# Editing a helical minibinder against a DUF5666 domain

Our target is a DUF5666 domain-containing protein from Pseudomonadota. The site we will look at combines strands, loops and a short helix.

Target sequence: MSNRLTMGVALAMVVGLALHTSAGFGQNVIEGTVAGTKLTRCTFKPGGCEGTLILETQGEGKIARITINVPLGTPIKKGDEDVYLPTLNGKAVSIVHITERGEKIAKSIEVRTVKP

Our starting binder, 94 residues long: MIRQILRILDQIEGLIDELAEAVREIERRGVAPPEEVEEDREEAREIRRNFRKIKRQALEDIREGRALESWFTVLQFIREEAREFLRELRRALQ

This is the structural model for those sequences.
């Protein structure tokens, strides 16, 4: 037990640095404005709503709408605050996601500061 | 729909109060091991803390007329979760 605490600290530092420098294999970061959300289940816990969101992205002169699945437990942050999926409607966000079986699945969502 | 959202918020607060009462009664009657009582007590406390965050975020949005249907849906799910936990606690008191 005591060795796990020491190893845990060292591993966390190494893993943190690796994740810090890379989105990881199979992970992508996408930014856009949330055009809509659809809820399938909610709980009291943070990351407590699951569903989908529709993200509007600004490509090179083109607007695309993509659907991203948001599983229960997905961290959704506004600064240091955990927020619920409906608060994202109309907000600019940054989403880390993976593709699994042709579907985009959120791993984290952050409300970003929109530059004027 | 704002009145319906406010009413369901009040209903959930009442359910959360009933959760706390049920945990106290389980402890008083001694019908569950202390570790189970502690787990239930902490879960009820976490539910109250998280509901305060939910309520704040919902009120902020509905004040501006945003996401009314989505928030109503969230609160319906939350109310049912609270009801289910209360039923579980009350079964322990039978």
């Amino acid at each position: 037990m005591s060795n796990r605490l020491t190893m845990g600290v060292a591993l966390a530092m190494v893993v943190g640095l690796a994740l810090h420098t890379s989105a990881g294999f199979g992970q992508n970061v996408i930014e856009g404005t949330v055009a809509g959300t659809k809820l399938t289940r909610c709980t009291f816990k943070p990351g407590g709503c699951e569903g989908t969101l529709i993200l509007e992205t600004q490509g090179e002169g083109k607007i695309a709408r993509i659907t991203i699945n948001v599983p229960l437990g997905t961290p959704i942050k506004k600064g240091d605050e955990d927020v619920y999926l409906p608060t994202l409607n109309g907000k600019a966000v940054s989403i880390v996601h993976i593709t699994e079986r042709g579907e985009k699945i959120a791993k984290s969502i952050e409300v970003r500061t929109v530059k004027p | 729909m704002i009145r319906q959202i406010l009413r369901i918020l009040d209903q959930i607060e009442g359910l959360i109060d009933e959760l706390a009462e049920a945990v106290r009664e389980i402890e008083r009657r001694g019908v569950a091991p202390p570790e189970e009582v502690e787990e239930d007590r902490e879960e009820a406390r976490e539910i109250r803390r998280n509901f305060r965050k939910i309520k704040r975020q919902a009120l902020e949005d509905i004040r501006e007329g945003r996401a009314l249907e989505s928030w109503f849906t969230v609160l319906q799910f939350i109310r049912e979760e609270a009801r289910e936990f209360l039923r579980e606690l009350r079964r322990a008191l039978q």

On the target, one stretch runs from strand residues T37 to C42 into a loop carrying F44, with C49 nearby. Another runs from E81 through Y84 to the helical P86 and T87. The binder meets them mainly with its second and third helices.

Every structure here, and every gain, loss or tie, is computed rather than measured. Each step edits the baseline, our best design so far, and is compared with it.

## Step 1: A67G and E81L

We begin with A67G and E81L, and the pair is predicted to bind better. Binder position 67, in a loop, only grazes the target before and after. In helix 3, leucine keeps the glutamate's contacts with target T43 and F44 but gives up its hydrogen bond to the F44 backbone. A nonpolar side chain may suit that aromatic neighbor, though we cannot separate the edits.

Elsewhere, binder E60 and D61 gain salt bridges to target K78 and K91, binder S70 gains a hydrogen bond to target T37, and binder N50 loses its bond to the F44 backbone. Both edits enter the baseline.

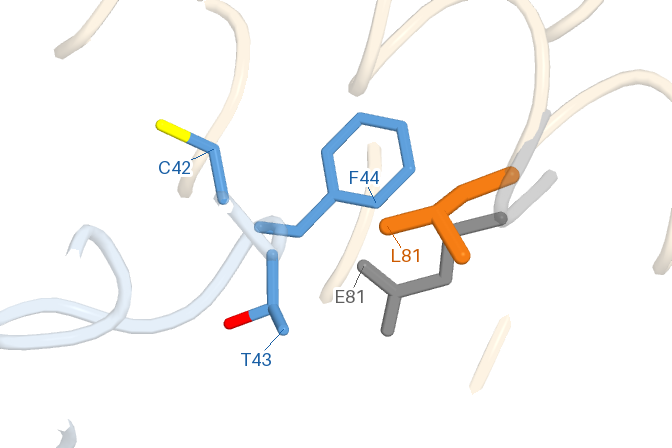
E81L beside target C42, T43 and F44, with the old side chain gray, the new one orange and target residues blue. Here and below, any dashes link polar atoms that lie close in one sampled model; the text follows the consensus of the predictions, so the two can differ.

## Step 2: K55R and I78L

With K55R and I78L, predicted binding is much stronger. Neither side chain at 55, in helix 2, makes steady target contact. In helix 3, I78 rests against target T43 and F44, and leucine reaches C42 as well. Moving the branch point outward may improve the fit, although this edit is never tried alone.

Binder N50 recovers its backbone hydrogen bond and I12 gains contact with target F44, while L81 loses contact with F44 and the E60 salt bridge disappears. We carry both edits forward.

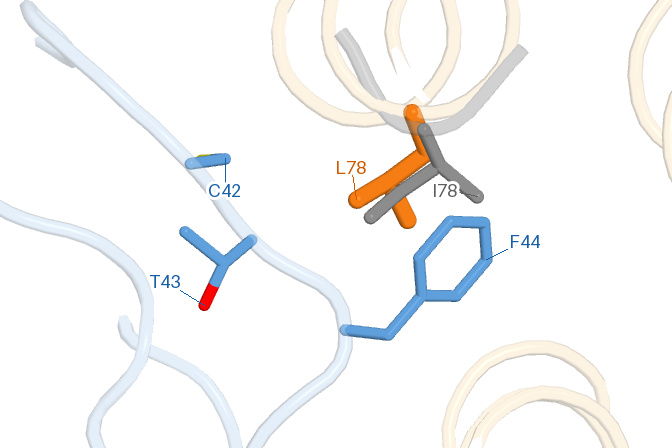
I78L with target C42, T43 and F44.

## Step 3: E84D

The predicted effect of E84D is neutral. This helix 3 position has no steady target contact with either acid, so shortening it probably matters little. The baseline stays.

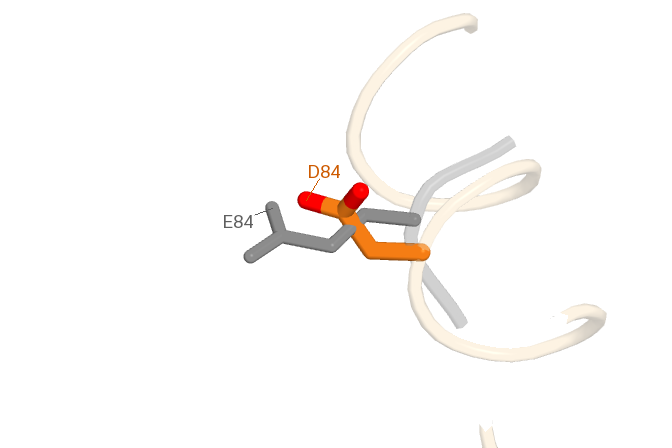
E84D, with no target residue near enough to draw.

## Step 4: L81W

L81W is predicted to bind worse. Leucine touches target T43, and tryptophan touches both T43 and F44. The added contact doesn't explain the loss; perhaps the rigid double ring is too bulky here. We keep leucine.

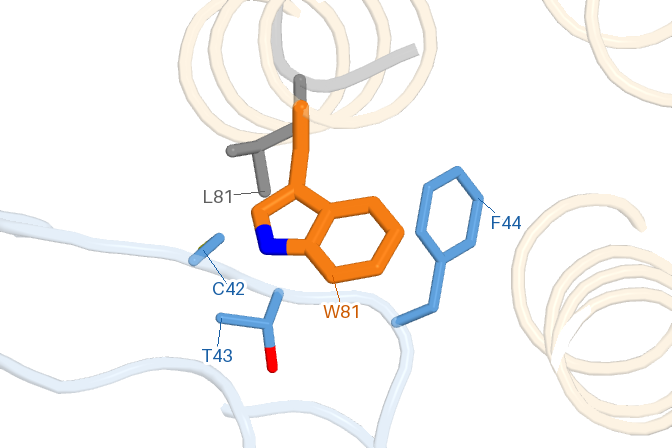
L81W with target C42, T43 and F44.

## Step 5: G14A

G14A, in helix 1, scores about level with the baseline. Alanine generally favors a helix more than glycine does, but neither residue steadily contacts the target, and we leave the edit behind.

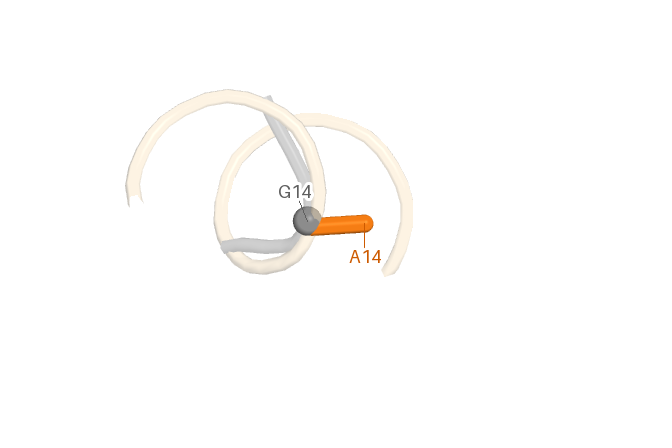
G14A, with no target residue close enough to show.

## Step 6: N50L

N50L is predicted to destabilize the complex substantially. Asparagine in helix 2 both lies against target F44 and hydrogen-bonds to its backbone. Leucine touches F44, K45 and P46, and binder T73 gains contact with target L39, but leucine's side chain cannot hydrogen-bond. Wider contact apparently does not make up for leaving that backbone without its polar partner. N50 stays.

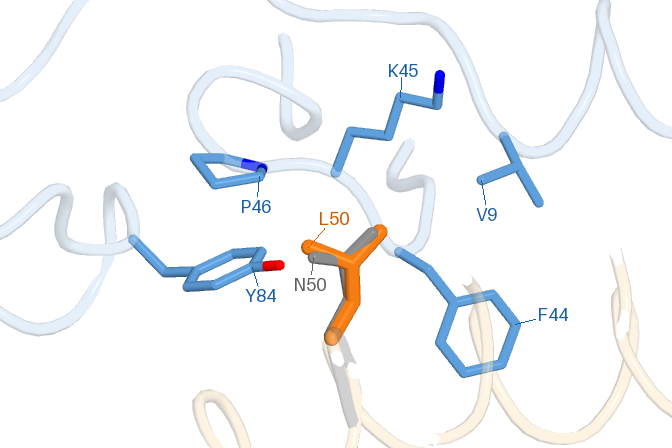
N50L with target V9, F44, K45, P46 and Y84, the old binder overlaid on the new pose.

## Step 7: N50D and E84D

Combining N50D with E84D gives weaker predicted binding. Position 84 still makes no steady contact and its edit was neutral alone, which points to N50D. Aspartate touches target F44 and forms a salt bridge to K45, as binder E46 now does too, but the backbone hydrogen bond is gone. Both replacements for N50 lose that bond, suggesting that the amide, which can donate as well as accept, matters here. Neither edit is kept.

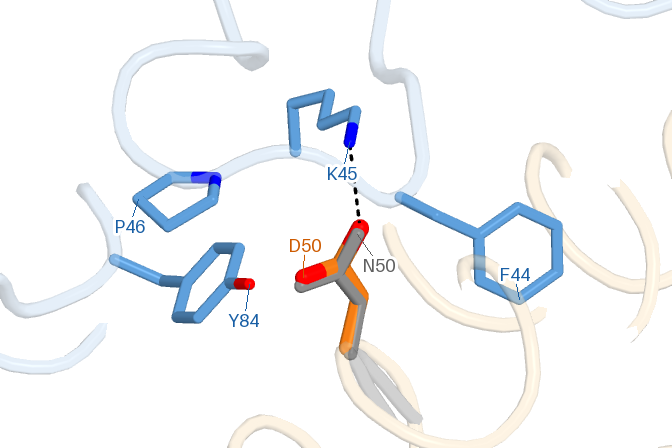
N50D with target F44, K45, P46 and Y84, the old binder overlaid on the new pose.

## Step 8: E46R and Q57K

E46R with Q57K, both in helix 2, scores far below the baseline. Binder E46 only brushes target K45, and arginine makes no steady contact. Binder Q57 does much more: it hydrogen-bonds to target E81 and the backbones of D82 and Y84, and lies against V83 and T87. Lysine trades all that for one salt bridge to E81.

Other contacts shift too, with binder R56 losing its own bridge to target E81. Losing glutamine's network is a plausible cause, though E46R may contribute. We drop both.

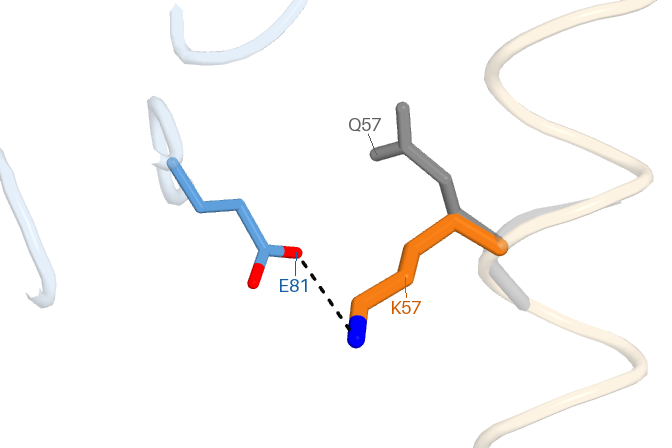
Q57K with target E81, the old binder overlaid on the new pose.

## Step 9: Q57H

For Q57H, the predicted effect is negative. Histidine retains the hydrogen bond to target E81 and the contact with V83, but loses both backbone bonds and T87. Its ring probably cannot place a donor and an acceptor where glutamine's flexible amide does. Q57 remains.

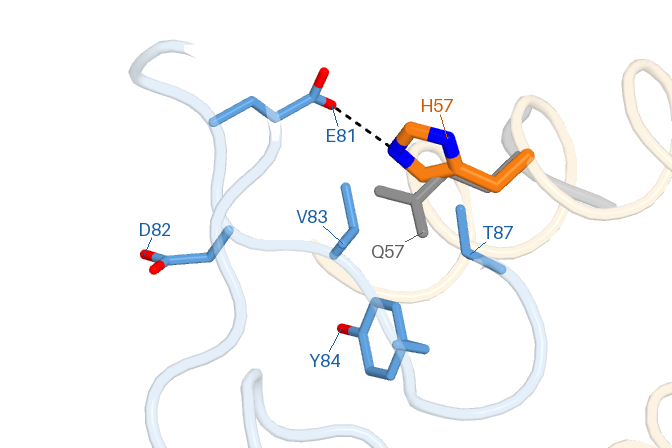
Q57H with target E81, D82, V83, Y84 and T87.

## Step 10: I47Y and F77I

Together, I47Y and F77I are predicted to bind worse. Position 47, in helix 2, contacts target F44 with either residue. In helix 3, F77 lies across target T40, R41 and C42, whereas isoleucine reaches only C42. Binder L81 also loses target T43. Reduced coverage of the strand may be responsible, but the tyrosine could share the blame. The baseline is unchanged.

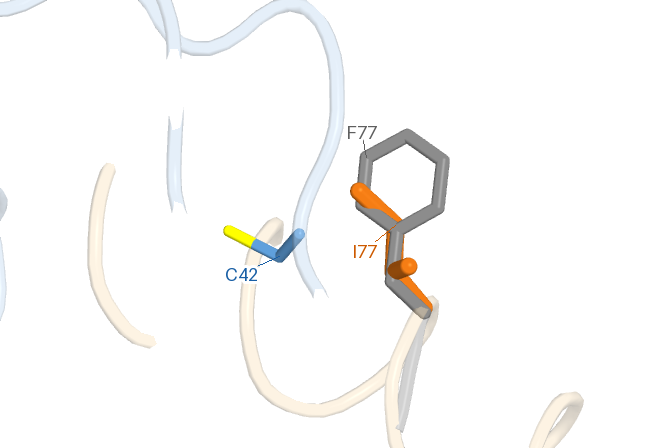
F77I with target C42, the old binder overlaid on the new pose.

## Step 11: A82L

A82L leaves predicted binding essentially unchanged. Alanine and leucine at this helix 3 position both touch target F44, so the extra bulk seems tolerated but finds no new partner. We stay with alanine.

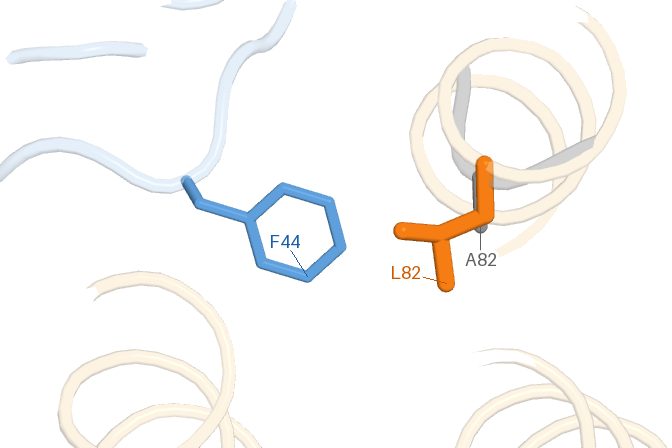
A82L with target F44, the old binder overlaid on the new pose.

## Step 12: F77N

Predicted binding is weaker with F77N. The small, polar asparagine only skims target T40, R41 and C42, which phenylalanine covers. With position 77 now edited alone, we have better grounds to infer that this strand favors a broad, nonpolar face. F77 stays.

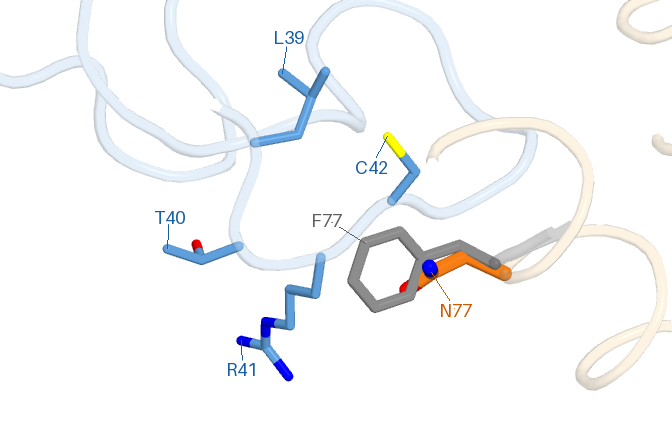
F77N with target L39, T40, R41 and C42.

## Step 13: I12L and S70G

I12L with S70G scores below the baseline. In helix 1, leucine makes only glancing contact with target F44, where isoleucine sat firmly. In helix 3, serine hydrogen-bonds to target T37 and its backbone and rests on P86; glycine loses the bonds and merely grazes L39 and P86. Glycine may also loosen the helix. Either edit could account for the loss, and we keep neither.

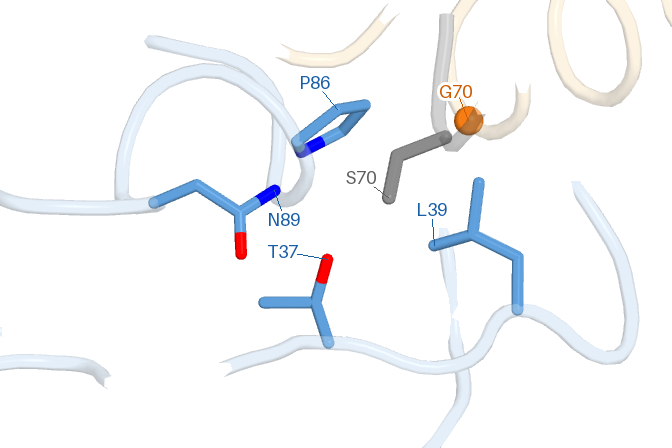
S70G with target T37, L39, P86 and N89.

## Step 14: I54M

I54M is predicted to destabilize the complex. From helix 2, isoleucine touches two target aromatics, F44 and Y84, while methionine holds only Y84. The compact, branched shape seems to fit between them better than a long, flexible chain. We retain I54.

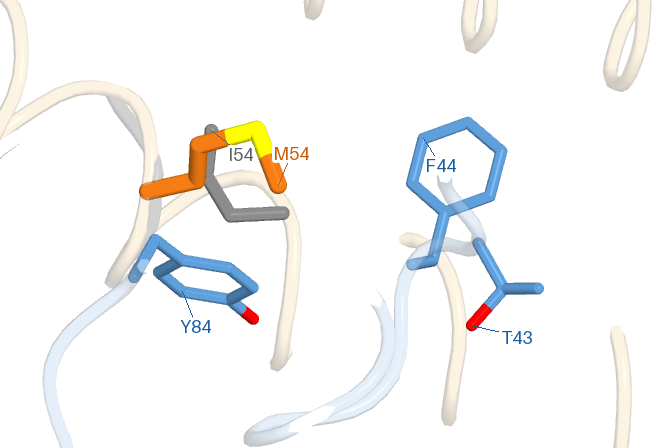
I54M with target T43, F44 and Y84.

## Step 15: I54T and L81A

I54T and L81A together are predicted to bind much worse. Threonine touches and hydrogen-bonds to target Y84 but, like methionine, loses F44. Alanine at 81 gives up target T43 and scarcely reaches C42 and F44. Binder Q57 also loses V83, T87 and its bond to the Y84 backbone. Shrinking two nonpolar side chains probably leaves the interface underfilled, though we cannot divide the cost between them. Both are discarded.

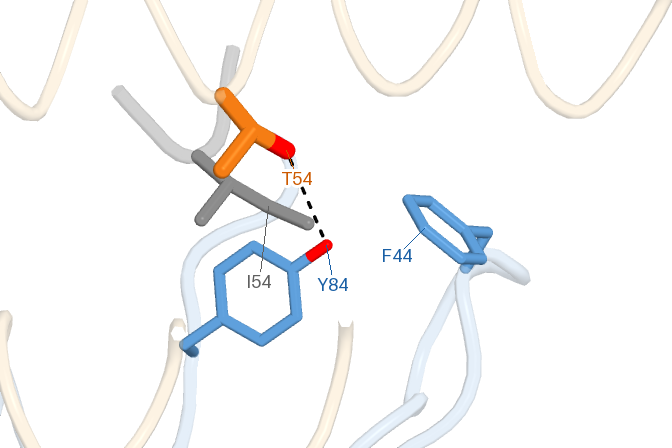
I54T with target F44 and Y84.

## Step 16: V74M

V74M is predicted to stabilize the complex. In helix 3, valine contacts target L39, C42, C49 and P86. Methionine gives up L39, keeps the other three and reaches Y84, while binder A82 loses contact with target F44. Here a long, flexible side chain may better fill the nonpolar space between the cysteines and the tyrosine. M74 joins the baseline.

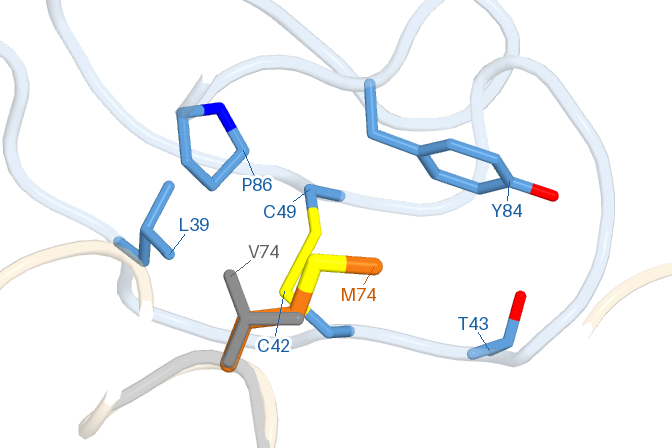
V74M with target L39, C42, T43, C49, Y84 and P86.

## Step 17: S70V

S70V scores about the same as the baseline. Valine loses serine's hydrogen bonds to target T37, keeps P86 and adds L39. Nonpolar contact appears to compensate, so those bonds look replaceable. We keep serine.

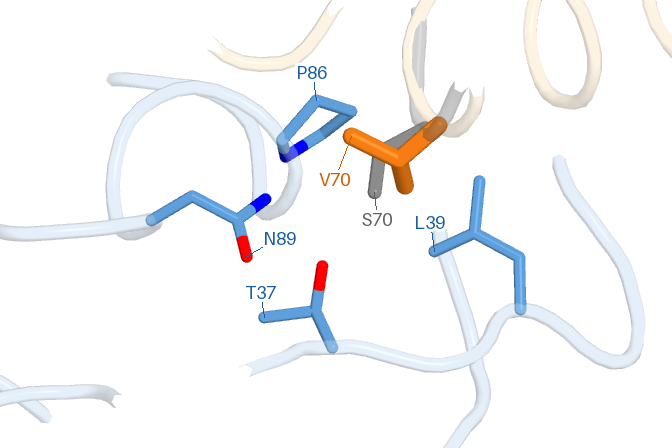
S70V with target T37, L39, P86 and N89, the old binder overlaid on the new pose.

## The resulting design

The best design overall comes from step 16 and carries K55R, A67G, V74M, I78L and E81L. It is predicted to bind much better than the start, and its interface is modelled with confidence.

Final sequence: MIRQILRILDQIEGLIDELAEAVREIERRGVAPPEEVEEDREEAREIRRNFRKIRRQALEDIREGRGLESWFTMLQFLRELAREFLRELRRALQ

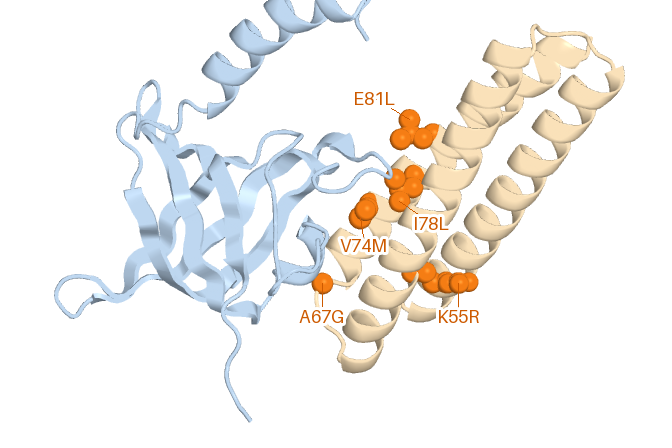
The whole final complex, with the target pale blue, the binder pale orange and side chains that differ from the start as orange spheres.

## What this target wants

The predictions favor a close, nonpolar fit around target F44, supplied by binder I12, I47, F51, I54 and L78. Isoleucine at 54 is preferred, spanning target F44 and Y84. Along helix 3, they favor methionine at 74 against target C42, C49, Y84 and P86, a broad aromatic at 77 over the strand, and medium-sized leucines at 78 and 81, although each leucine arrived with a second edit.

They also favor two binder amides that engage the target's backbone: N50 at F44, and Q57 at D82 and Y84. Binder position 70 accepts either a hydrogen-bonding serine or a nonpolar valine, and the edits tried at 14, 82 and 84 make little difference.

What the predictions advise against is trading those backbone hydrogen bonds for salt bridges or extra nonpolar contact, shrinking position 77, putting tryptophan at 81, or pulling position 54 away from target F44.